# Mutational analysis of a minibinder against a Gemmata DUF4274 protein

The target is a DUF4274 domain-containing protein from Gemmata, possibly represented here by a single domain.

Target sequence: MDAARLHEWVATYNWDDGLAPVWAIAEWPRTEFATALLIYWRLGGPWLEGDAAPGNAHAVRLQAVVRERLLVGFYLRGASRYDPAAEMTRVQLHQFRKAGVPEVLLLACGPEAEPGAAPDTAG

Its binding site lies near the N-terminus and is approached by a helical, 67-residue minibinder.

Starting binder: SMSPEELMREILDLLDEPDPEAGRRAAEELLRREEEEADEDDEEMSSMIGSLKELVPIYFGDEEEED

The site comprises target residues R5, L6, W9, D17, A20, P21, W23, A24, I25 and E27 in helices, and M1, D2, Y13, W28 and R30 in loops. All structures and binding effects here are model predictions, not experimental findings. Mutations are always in the binder, and each variant is compared with the parent sequence, the best design up to that point.

## 1. L15S and L55E

L15 in helix 1 grazes target M1, while L55 in helix 3 rests on target L6 and W9. The variant is disfavored by the calculation, and no reliable binding geometry emerges. Placing a carboxylate against nonpolar side chains is a plausible cost, although the serine may also contribute.

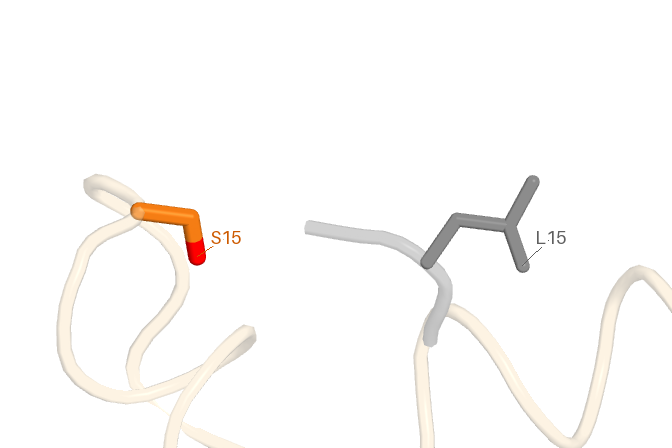
L15S on the parent pose, old side chain gray and new orange, with no target residue (otherwise blue) near enough to draw. The close-ups each come from a single predicted structure, whose polar contacts are dashed; a bond that most other predictions lack is treated as absent in the text.

## 2. E5L and M48W

E5 in helix 1 touches target A20, and M48 in helix 3 meets target P21. The result is a predicted loss, without a dependable placement of the binder. Tryptophan may be too bulky beside the proline, but the two mutations are not tested separately.

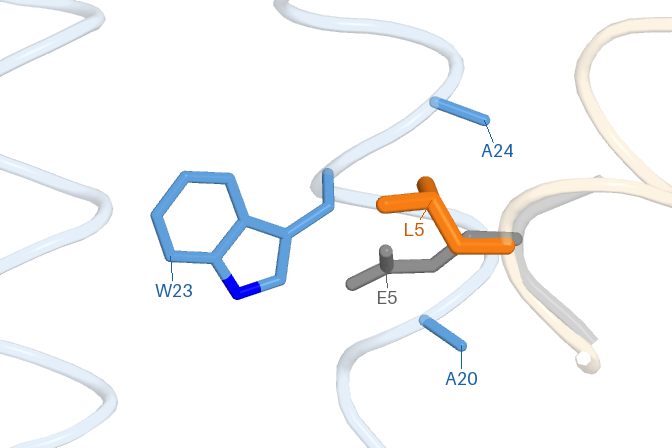
E5L with target A20, W23 and A24.

## 3. R9Y and E54R

R9 in helix 1 lies against target A24 and forms a salt bridge with target E27; E54 in helix 3 only brushes target W9. This pair is computed to be unfavorable and leaves the pose uncertain. Tyrosine cannot replace arginine's charge pairing, which may explain part of the loss.

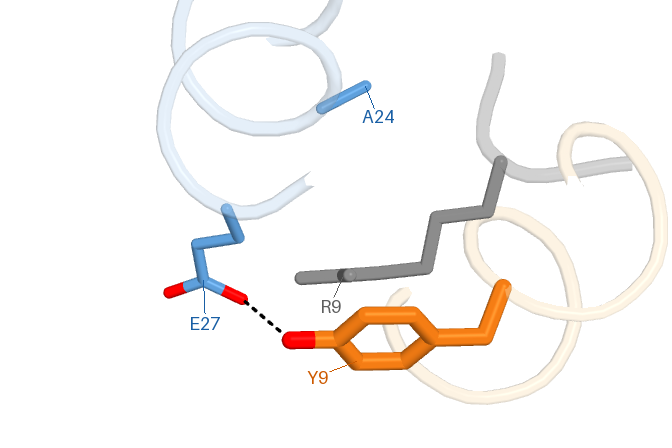
R9Y with target A24 and E27.

## 4. R9T and L12F

R9 supplies the salt bridge to target E27, and L12, one turn along, sits against target A24, I25 and W28. The calculation disfavors the variant and finds no convincing complex. Threonine gives up the positive charge, and a rigid phenyl ring may fit poorly where leucine sits.

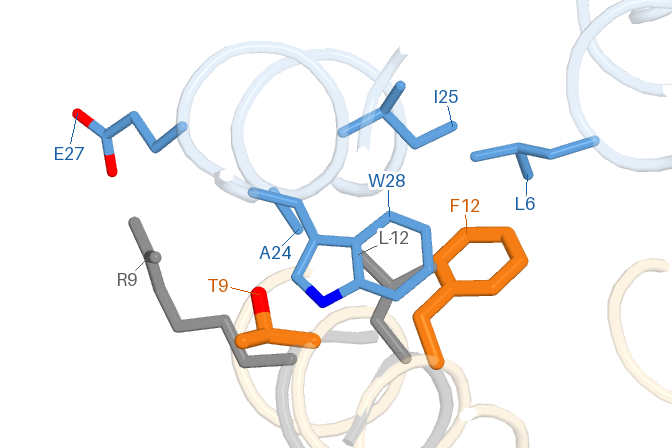
L12F and R9T on the parent pose, with target L6, A24, I25, E27 and W28.

## 5. D13N and D16N

In helix 1, D13 skims target W28, while D16 touches that ring and pairs with target R30. The prediction is essentially unchanged, so the parent sequence stays. Neither asparagine holds a steady contact, and the binder shifts: M8 and L12 leave target I25, while E54 gains a hydrogen bond to target W9. Such gains may offset the lost salt bridge.

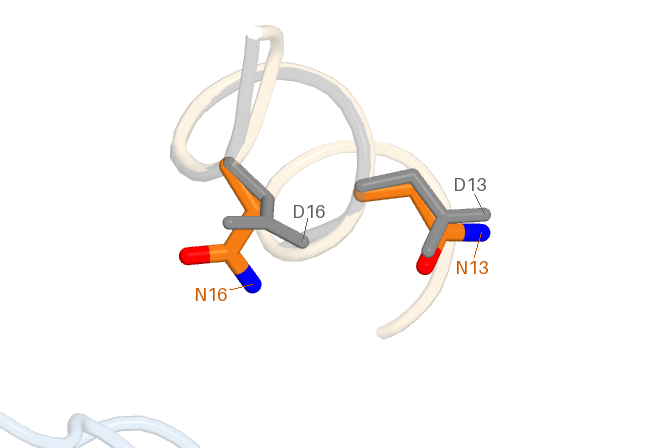
D16N and D13N, with the parent overlaid on the new pose and no target residue close enough to draw.

## 6. M8F, R9V and E54R

M8 in helix 1 nestles against target P21, A24 and I25; R9 pairs with target E27, and E54 grazes target W9. A predicted loss follows, with no trustworthy pose. Every variant replacing R9 has lost ground, consistent with a useful salt bridge, though each carries other mutations.

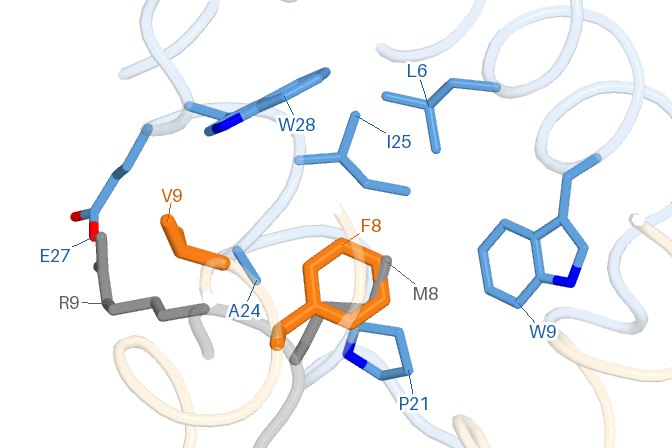
M8F and R9V with target residues including P21, A24, I25 and E27.

## 7. E5L, S47A and Y59L

E5 contacts target A20; in helix 3, S47 scarcely reaches target D17 and Y59 leans on target M1. This variant is strongly favored by the calculation and becomes the parent sequence.

In a shifted pose, L5 lies against target W23 and A24, and A47 against target D17. L59 meets target W28, and backbone-to-backbone hydrogen bonds join L59 to target M1 and I58 to target D2. E54 also hydrogen-bonds to target W9, while L55 leaves target L6. Leucine probably suits the nonpolar patch at position 5 better than glutamate, but no mutation can be credited alone. E5L also appears in variant 2, so its partners evidently matter.

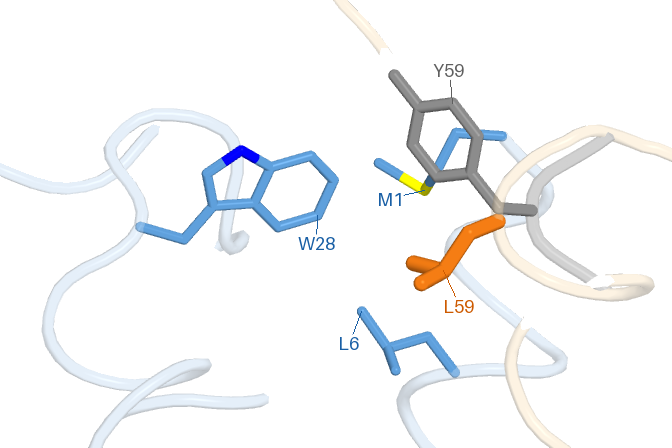
Y59L with target M1, L6 and W28, the parent overlaid on the new pose.

## 8. L15A and L55I

L15 now rests on target W28, and L55 on target W9. The pair gives a predicted gain and is carried forward. Both contacts persist, and A15 adds a backbone hydrogen bond with target R30. The smaller side chain may let helix 1 approach that loop more closely, although the effect of I55 is not separated.

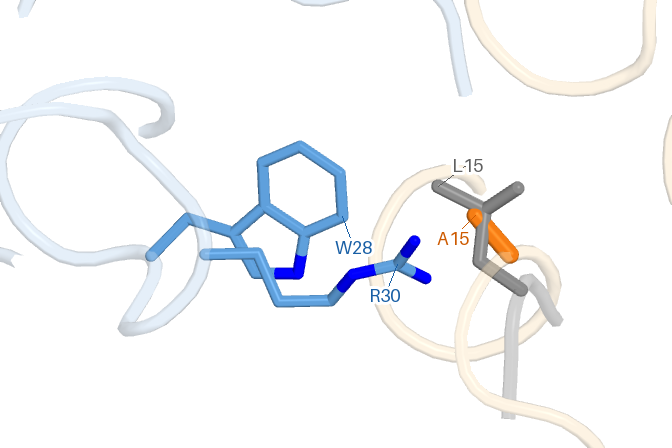
L15A with target W28 and R30.

## 9. P4A and E54Q

P4 in helix 1 lightly touches target A20, and E54 lies against target W9, hydrogen-bonding to it. The calculation is indifferent, and neither mutation is kept. A4 and Q54 reproduce those contacts, probably because position 4 is peripheral and an amide, like a carboxylate, can accept a bond from the indole NH.

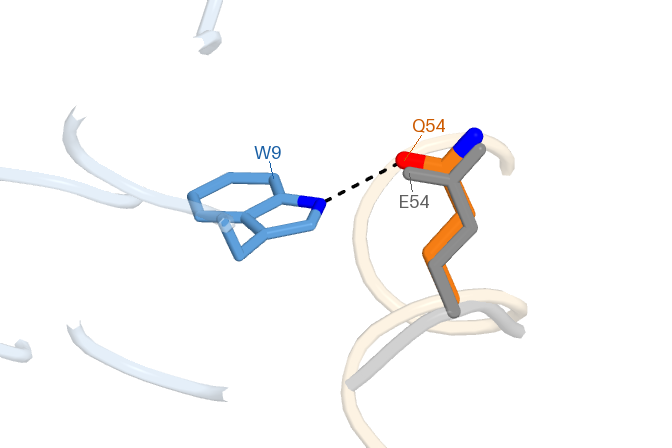
E54Q with target W9.

## 10. D42N and E54Q

Loop residue D42 has no lasting target contact, whereas E54 bonds to target W9. No appreciable change is predicted, and the parent sequence stands. N42 remains unengaged and Q54 keeps the bond, suggesting that neither negative charge is needed.

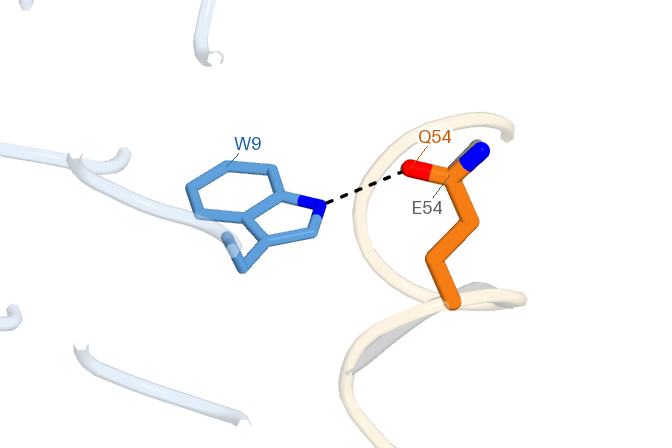
E54Q beside target W9.

## 11. L5A and I58R

L5 covers target A20, W23 and A24. I58 contacts target D2, R5, L6 and W9 and shares a backbone hydrogen bond with that aspartate. The predicted loss is large, and the binder cannot be placed reliably. Alanine likely leaves a nonpolar patch uncovered, while arginine brings a like charge near target R5; either could dominate.

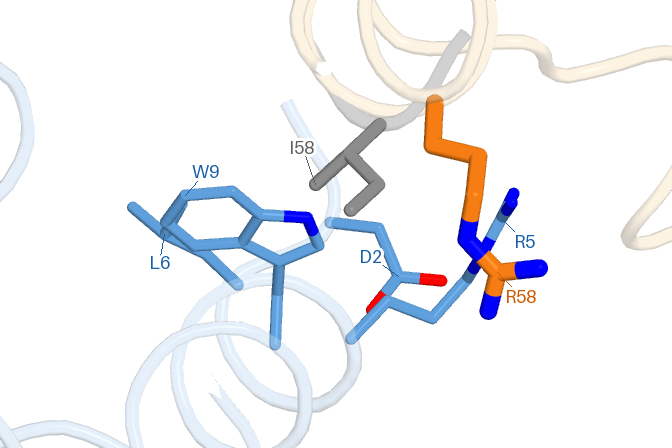
I58R on the parent pose, with target D2, R5, L6 and W9.

## 12. S46I, E54Q and D67Q

S46 in helix 3 and the terminal D67 make no steady target contact; E54 engages target W9. The variant is computed to be about neutral and is set aside. Q54 retains the hydrogen bond, and I46 and Q67 stay clear of the target, which probably explains the tolerance.

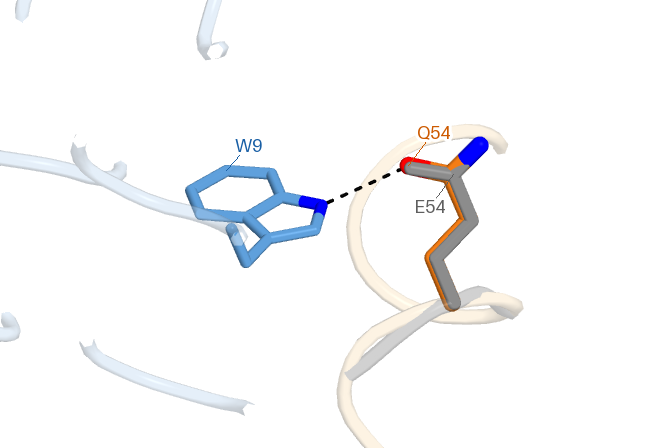
E54Q and target W9.

## 13. P4A, L31I and M48A

P4 brushes target A20, L31 in helix 2 is off the interface, and M48 rests on target A20 and P21. Predicted binding stays level, leaving the parent sequence in place. A4 and I31 add no contacts, and A48 loses those of methionine. Binder M8 takes up target A20 and P21 while leaving target I25, and so may compensate.

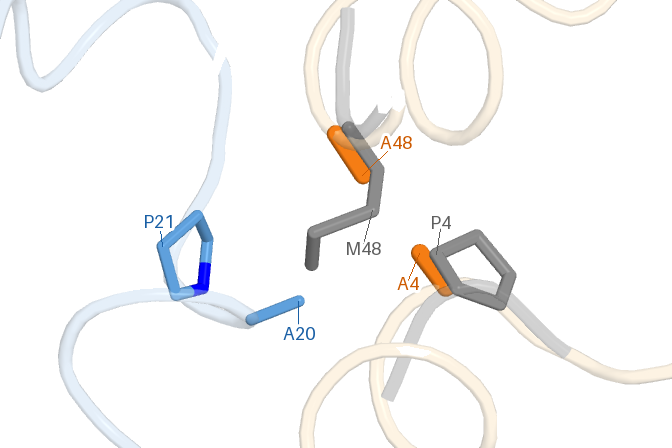
M48A and P4A with target A20 and P21.

## 14. L31I and I55L

L31 has no steady partner on the target, and I55, here returned to leucine, touches target W9. The combination is computed to be favorable and becomes the parent sequence. I31 stays off the interface and L55 on the same ring; D16 settles against target W28, while I58 loses its packing against target D2. These contacts do not clearly explain the gain.

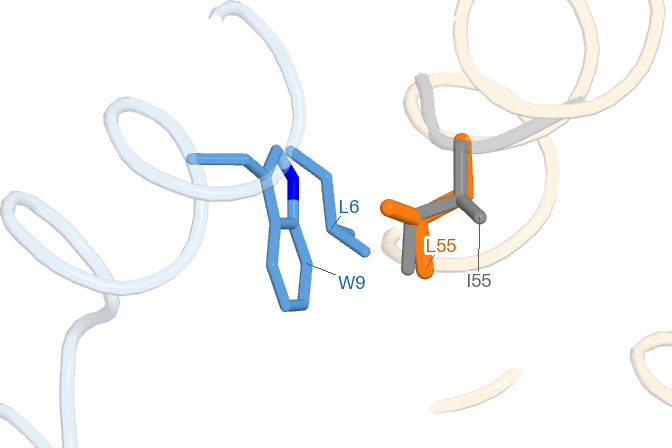
I55L with target L6 and W9.

## 15. P4A and L7F

In helix 1, P4 just reaches target A20, and L7 lacks a stable target contact. Neither a gain nor a loss is predicted, and the mutations are dropped. A4 remains marginal and F7 finds no partner, so the added ring apparently contributes little.

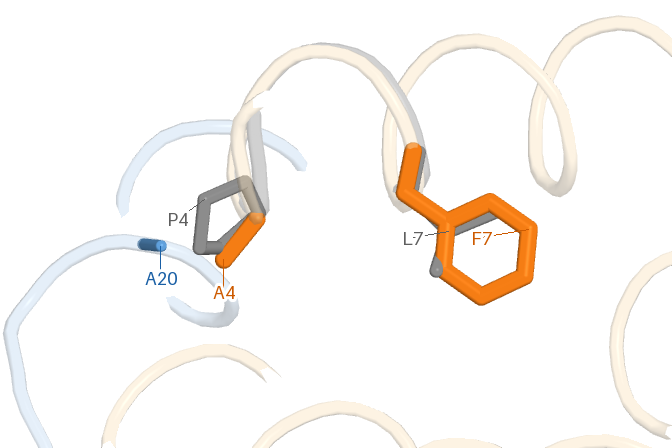
P4A and L7F with target A20.

## 16. A15W and A47W

A15 sits against target W28 and makes a backbone hydrogen bond with target R30; A47 touches target D17. The calculation strongly disfavors this variant. W15 spreads across target M1, D2, A3, L6 and W28, and W47 still meets target D17. However, the salt bridge from R9 to target E27 disappears, as do the hydrogen bonds from D16 to target W28 and E54 to target W9. The added bulk probably disturbs the fit more than its new contacts repay.

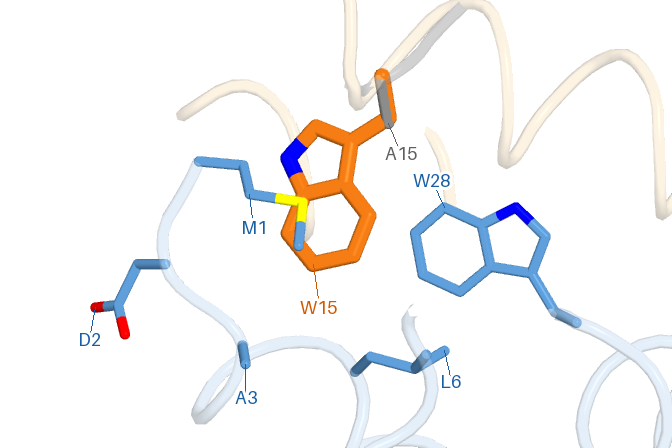
A15W with target M1, D2, A3, L6 and W28, the parent overlaid on the new pose.

## Final design and interface preferences

The best design is variant 14, which carries E5L, L15A, L31I, S47A and Y59L. It shows a large predicted gain over the start and a confidently modelled interface.

Final binder: SMSPLELMREILDLADEPDPEAGRRAAEELIRREEEEADEDDEEMSAMIGSLKELVPILFGDEEEED

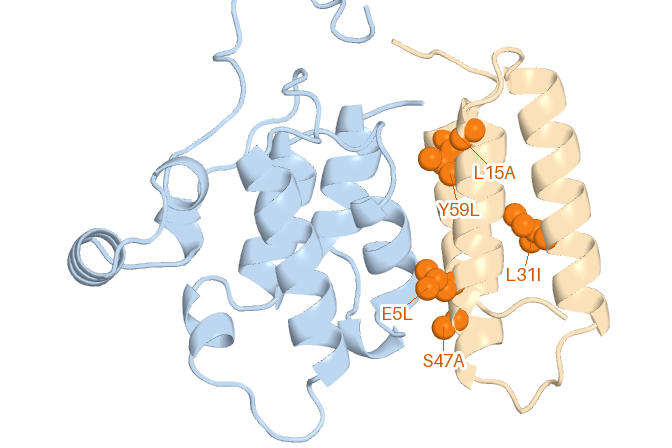
The final complex, target pale blue and binder pale orange, with side chains that differ from the start as orange spheres.

The predictions favor aliphatic side chains and methionine along two binder helices. In helix 1, L5, M8 and L12 cover the target surface from A20 to W28. In helix 3, L55 and I58 meet target W9, and L59 reaches target W28, with the backbone at 58 and 59 bonding to the target's N-terminus. Alanine suits binder positions 15 and 47.

Polar contacts border this core: binder R9 pairs with target E27, binder D16 with target R30, and binder D62 with target R5. Position 54 can bond to target W9 as either glutamate or glutamine. Binder D16 and M48 appear replaceable in the backgrounds tested, and changes at 4, 7, 42, 46 and 67 make little predicted difference.

Because the mutations come in groups, preferences at single positions remain inferences. With that caution, the predictions argue against removing binder R9, introducing charge at 55 or 58, trimming L5, or placing tryptophan at 15, 47 or 48.